# Minibinder variants against a Hyphomicrobiales monooxygenase

The target was an antibiotic biosynthesis monooxygenase from Hyphomicrobiales.

Target sequence: MIYLVATLKIKPGSLPAINEAVADCIAGTRNEPGNISYDLFQSTTDEDTIVFVERWEDQAAIDNHFVEPHFLAWREAGSKFFLDRTIEIIEPANVKTL

Starting binder: SKSEEERDQEEKQRIIDRLDFVKAQGLDAELVDKIREVVANATSAVEEFVAAVLILALKKKTTSPELLRTLDEVLAEYAV

All structures and binding effects described here were predicted by computer, and none was measured in a laboratory.

## 1. D72H

Binder D72, on helix 4, lay against target Q59 and near the like charge of D63. Swapping it for histidine made predicted affinity far lower, so the starting design remained the baseline. The mutant could not be placed reliably on the target, possibly because a ring was too bulky here.

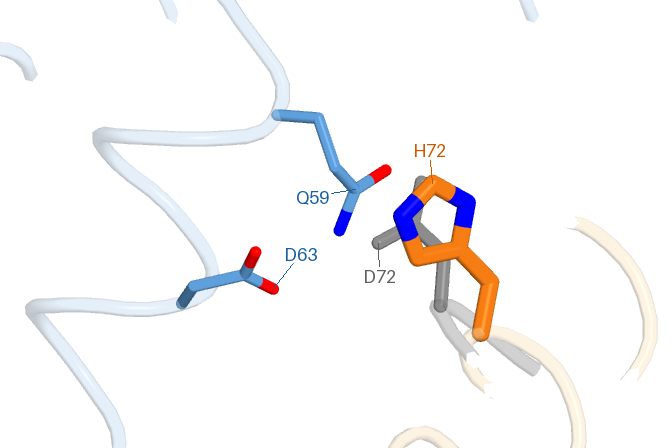
D72H beside target Q59 and D63, with the old side chain gray, the new one orange and target residues blue. Here and below, any dashes link polar atoms that lie close in one sampled model; the text counts only contacts that most of the models share.

## 2. A45Y/V46K/D72Y

On binder helix 3, A45 rested on target R75 and E76, and V46 grazed L72. Binder D72 met target Q59. The triple mutant ranked far worse and was dropped. It had no dependable bound structure. Either tyrosine might have crowded the interface, but no single swap could be blamed.

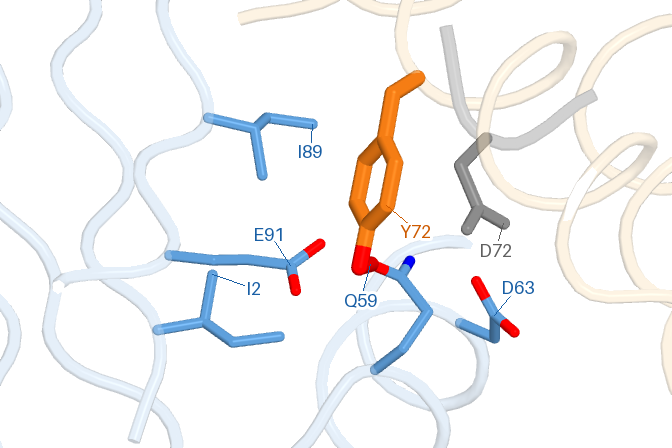
D72Y with target I2, Q59, D63, I89 and E91.

## 3. Y78L

Binder Y78, on helix 4, only brushed target F66, F71, R75 and R85. Leucine was expected to reduce affinity, and tyrosine stayed. Binder L78 and A79 made backbone hydrogen bonds to target R75. In the binder's tail, A79 traded target I87 for F71, and V80 traded F52 for I87. The tyrosine may therefore have helped position the tail.

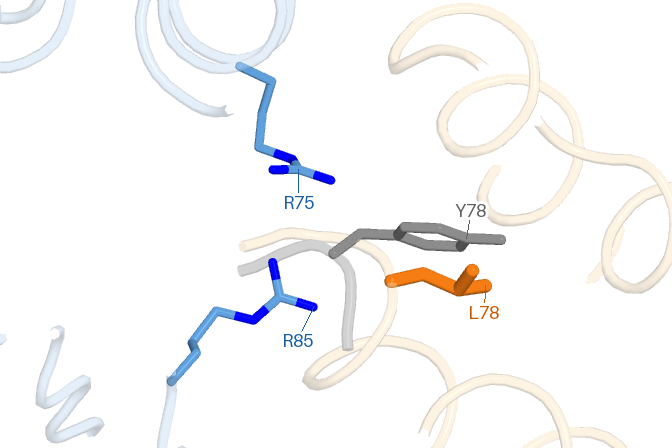
Y78L near target R75 and R85.

## 4. A52I

Binder A52, on helix 3, had no consistent contact with the target. With isoleucine, predicted affinity was far higher, and this mutant became the baseline. I52 reached target F66, while binder Y78 gained a backbone hydrogen bond to target R75. The larger hydrophobic side chain probably filled space that alanine had left beside the aromatic ring.

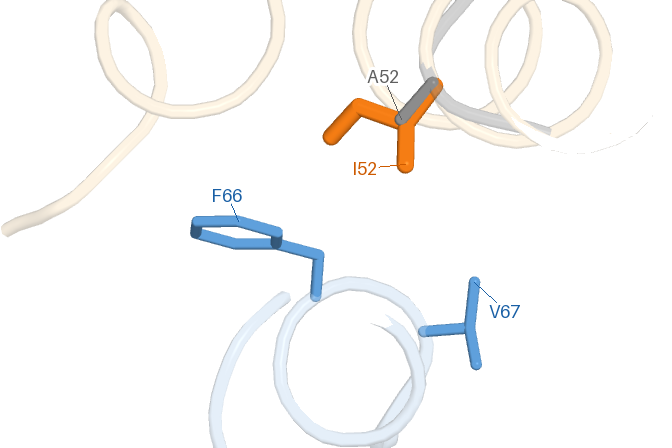
A52I with target F66 and V67.

## 5. D72N

Binder D72 still sat against target Q59, close to the acidic D63. The asparagine mutant ranked better and was carried forward. N72 kept the Q59 contact. Asparagine is about the size of aspartate but neutral, so it likely relieved repulsion from D63 without adding bulk.

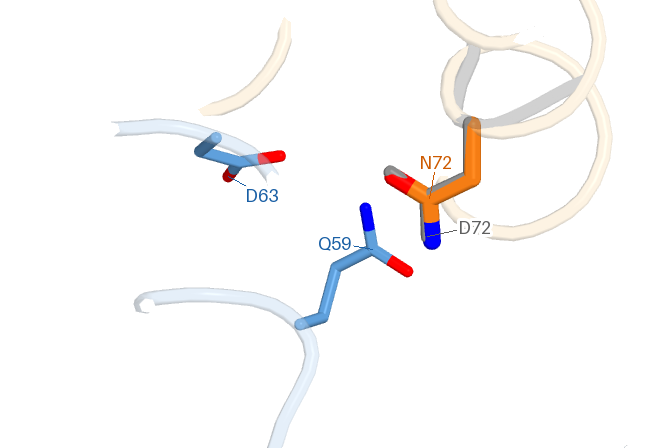
D72N next to target Q59 and D63.

## 6. I52L/K59L/V80R

On binder helix 3, I52 touched target F66 and K59 formed a salt bridge with target D63. The binder's terminal V80 nestled among target A6, L8 and F52. Predicted affinity was far lower with these swaps, and none was kept. No credible binding arrangement emerged. Placing arginine in a hydrophobic pocket was a plausible cause, though removing the lysine or reshaping position 52 could also have mattered.

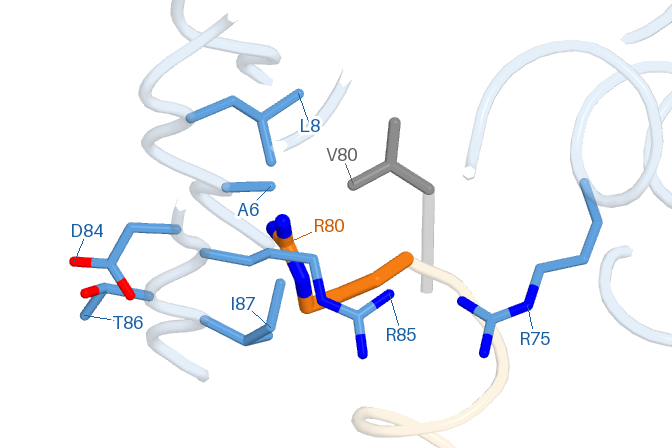
V80R laid onto the baseline's pose, among target residues including A6, L8, R75 and R85.

## 7. E11H

Binder E11, on helix 1, formed a salt bridge with target R85. Histidine left predicted affinity about the same, and the baseline stood. H11 made no lasting target contact. Binder Y78 settled against target R75, and binder R7 lost its hydrogen bond to the target F82 backbone. The salt bridge apparently contributed little overall.

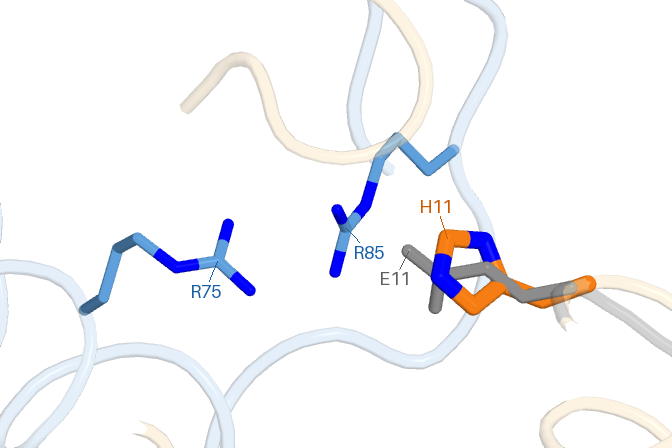
E11H with target R75 and R85.

## 8. N72Y

Binder N72 contacted target Q59. Tyrosine in its place ranked far worse, so asparagine stayed. The complex could not be modelled with confidence. Together with the histidine result, this suggested that the site had too little room for an aromatic ring.

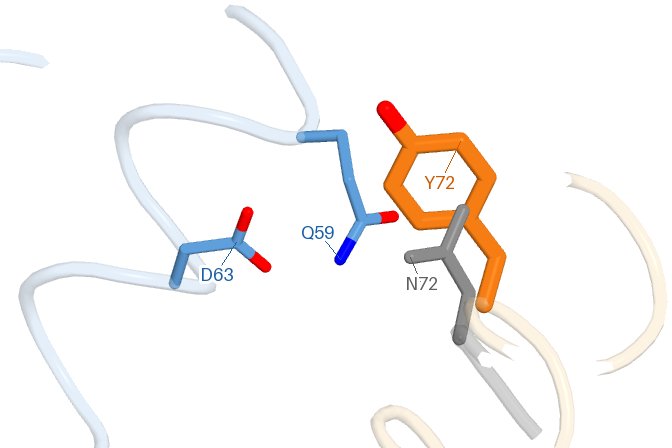
N72Y laid onto the baseline's pose, beside target Q59 and D63.

## 9. E11N

This swap put asparagine in place of binder E11, the salt-bridge partner of target R85. The ranking hardly moved, and the swap was not kept. N11 only skimmed R85, again suggesting that the bridge was dispensable.

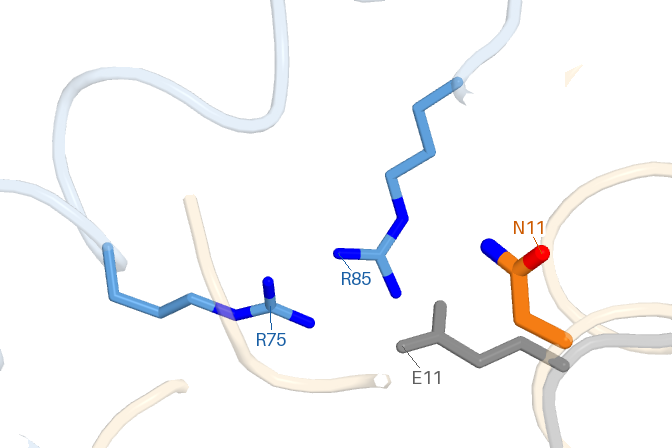
E11N near target R75 and R85.

## 10. E11R

Arginine reversed the charge of binder E11, which still paired with target R85. The swap was expected to enhance affinity and joined the baseline. R11 lay near the like charges of target R75 and R85. Binder R7, Y78 and V80 gained contacts with target D84, R75 and R85, respectively. Backbone hydrogen bonds were lost between binder R7 and target F82, and from binder E77 and A79 to target R85. The new packing may have outweighed these costs, but the contacts did not clearly explain the gain.

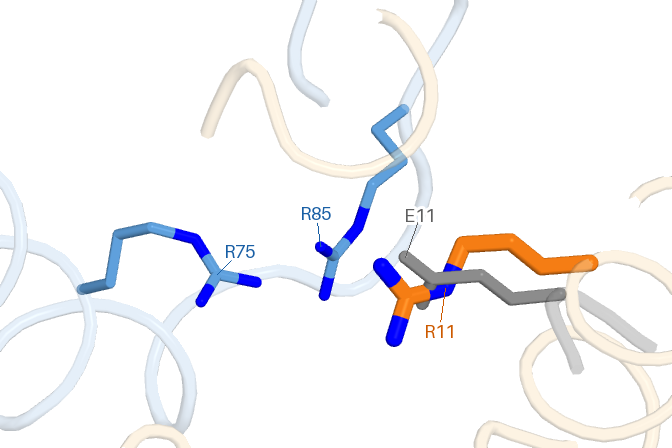
E11R alongside target R75 and R85.

## 11. V74A

Binder V74, on helix 4, had no regular partner on the target. Predicted affinity was essentially unchanged with alanine, and the baseline held. A74 found no partner either, consistent with a position outside the interface.

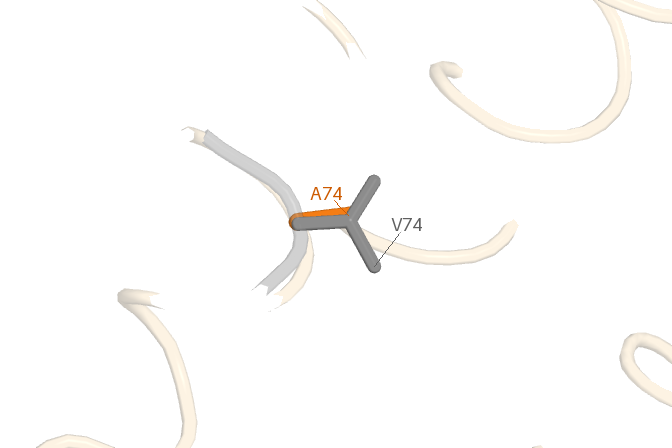
V74A, with no target residue near enough to draw.

## 12. R7H/L75G/A79K

Binder R7, on helix 1, formed a salt bridge with target D84 and a hydrogen bond to the L83 backbone. Binder L75, on helix 4, touched target F66, and the tail's A79 touched target F66 and I87. This mutant ranked far worse and was discarded. Its placement on the target was uncertain. Glycine can weaken a helix, lysine suits hydrophobic surroundings poorly, and histidine lacks arginine's reach, so any of the swaps could have contributed.

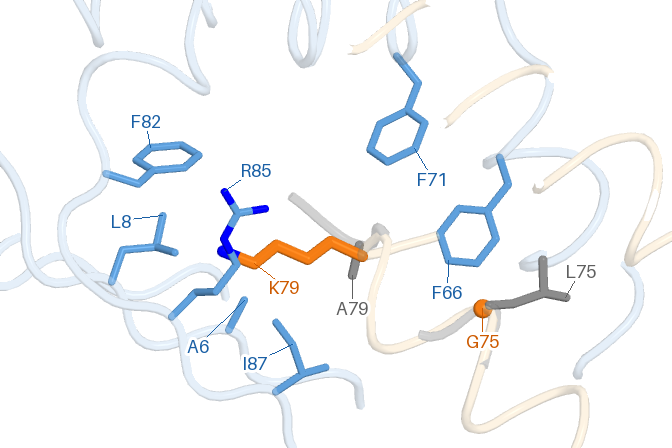
A79K and L75G laid onto the baseline's pose, with target residues including F66, F71 and I87.

## 13. V53K

Binder V53, on helix 3, made glancing contact with target V67. Lysine ranked about level with it and was not adopted here. K53 touched V67 just as lightly, so its charge probably stayed exposed to solvent.

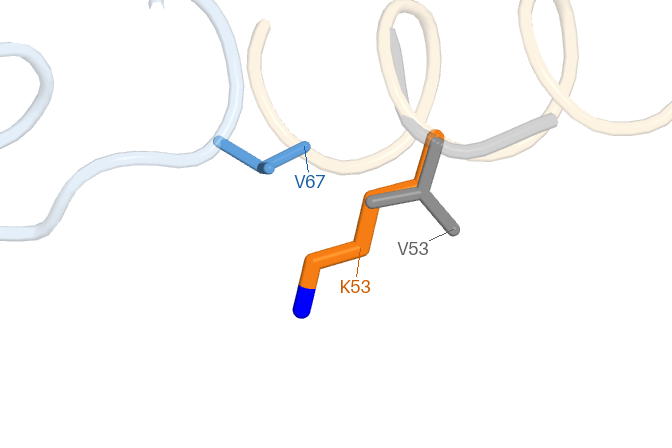
V53K beside target V67.

## 14. A45Y/L56Y/L75F

On binder helix 3, A45 lay against target R75 and E76, and L56 against target D63. Binder L75 met target F66. Together, the three aromatic swaps were expected to reduce affinity greatly, and the baseline was retained.

Binder Y45 now touched target S79. Binder Y56 contacted target D63 and V67 and hydrogen-bonded to N64, while binder F75 met target D63 and F66. Binder E77 and A79 regained backbone hydrogen bonds to target R85, but binder E48 lost its salt bridge with target R75. The added bulk may have shifted helix 3, though the swaps' effects could not be separated.

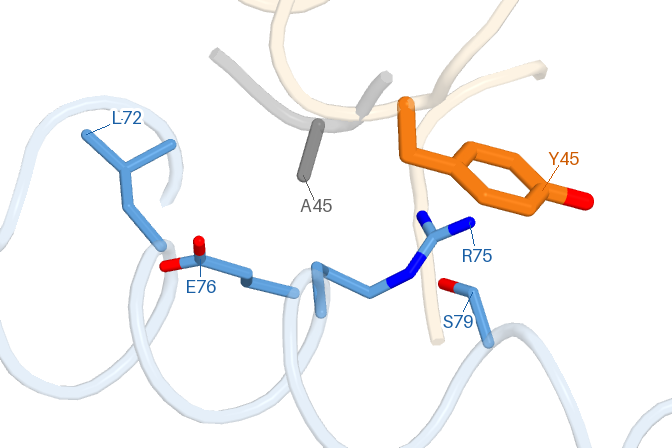
A45Y with target L72, R75, E76 and S79.

## 15. F49N/V53K/V74A

Binder F49, on helix 3, leaned on target V67 and L72. Binder V53 grazed target V67, and binder V74 had no stable contact. Predicted affinity was higher, and all three swaps entered the baseline.

N49 stayed against target L72 and hydrogen-bonded to its backbone, as well as to target R75 and E76. Binder K53 brushed target L72, and binder A74 still lacked a partner. Target R75 also gained a contact with binder I52 and a backbone hydrogen bond with binder V80. Since V53K and V74A had each made little difference alone, the polar contacts of N49 were the likeliest cause, although F49N was not tried by itself.

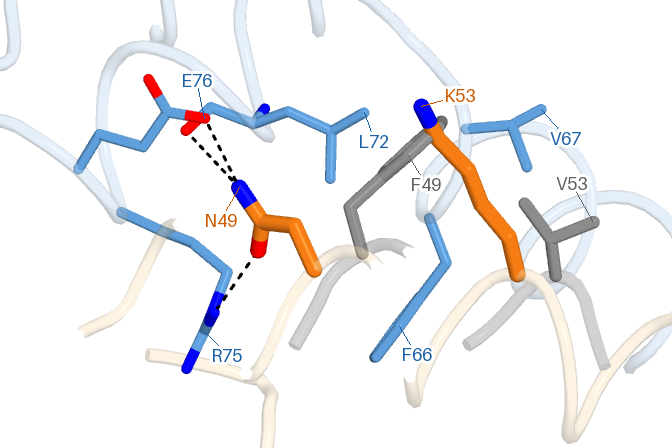
F49N and V53K with target F66, V67, L72, R75 and E76.

## 16. L75V

Binder L75 rested on target F66. Valine brought no clear change in predicted affinity, so leucine stayed. Binder V75 still reached F66, and binder A79 now touched it too, perhaps compensating for the shorter side chain.

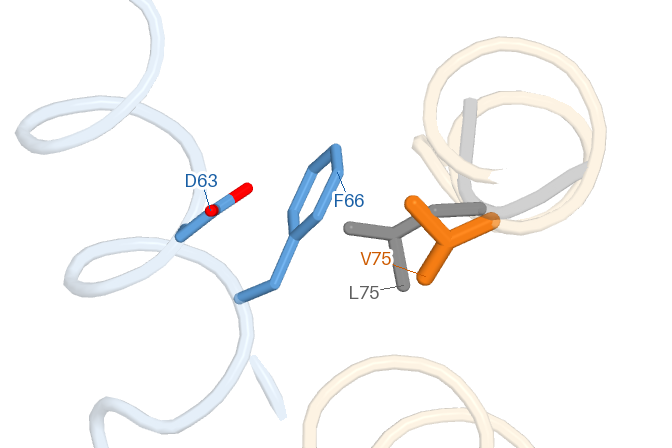
L75V near target D63 and F66.

## 17. E73D

Binder E73, on helix 4, only just reached target I89. The aspartate mutant ranked about the same and was not kept. D73 had no persistent contact, while binder A79 picked up target L4. Position 73 seemed peripheral to the interface.

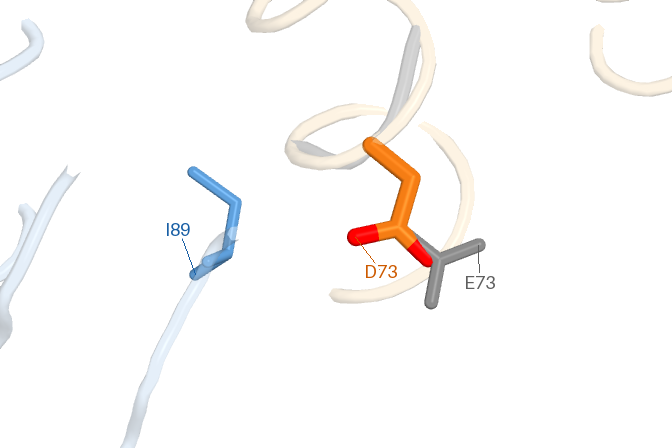
E73D with target I89.

## The final design and what the predictions favored

The best design was mutant 15, which carried E11R/F49N/A52I/V53K/D72N/V74A. It ranked far better than the start, and its interface was modelled with confidence.

Final binder: SKSEEERDQERKQRIIDRLDFVKAQGLDAELVDKIREVVANATSAVEENVAIKLILALKKKTTSPELLRTLNEALAEYAV

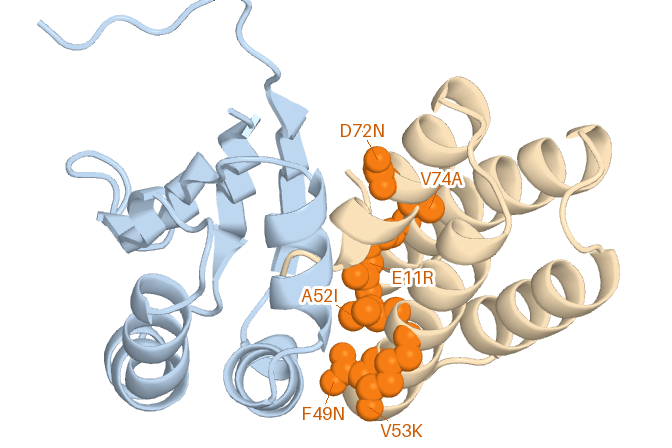
The final complex, with the target pale blue, the binder pale orange and side chains that differ from the start as orange spheres.

The predictions favored aliphatic side chains against target F66. Isoleucine at binder position 52 gave the largest predicted gain, and either leucine or valine served at 75. In the binder's tail, A79 lay on target I87 and V80 sat among target A6, L8 and F52, with tyrosine preferred to leucine at binder position 78.

Around these hydrophobic contacts, small neutral amides did well. Binder N72 suited the site near target Q59 and D63, and binder N49 probably helped by hydrogen-bonding to target L72, R75 and E76. Binder R7, E48 and K59 formed salt bridges with target D84, R75 and D63, respectively, though none was tested alone. Arginine ranked best of the residues tried at binder position 11, despite the positive charges nearby. The swaps at binder positions 53, 73 and 74 mattered little on their own.

The predictions argued most directly against aromatic rings at binder position 72. They also disfavored combinations that put a positive charge at 79 or 80, or aromatic bulk at 45, 56 and 75 together, although those penalties could not be assigned to individual swaps.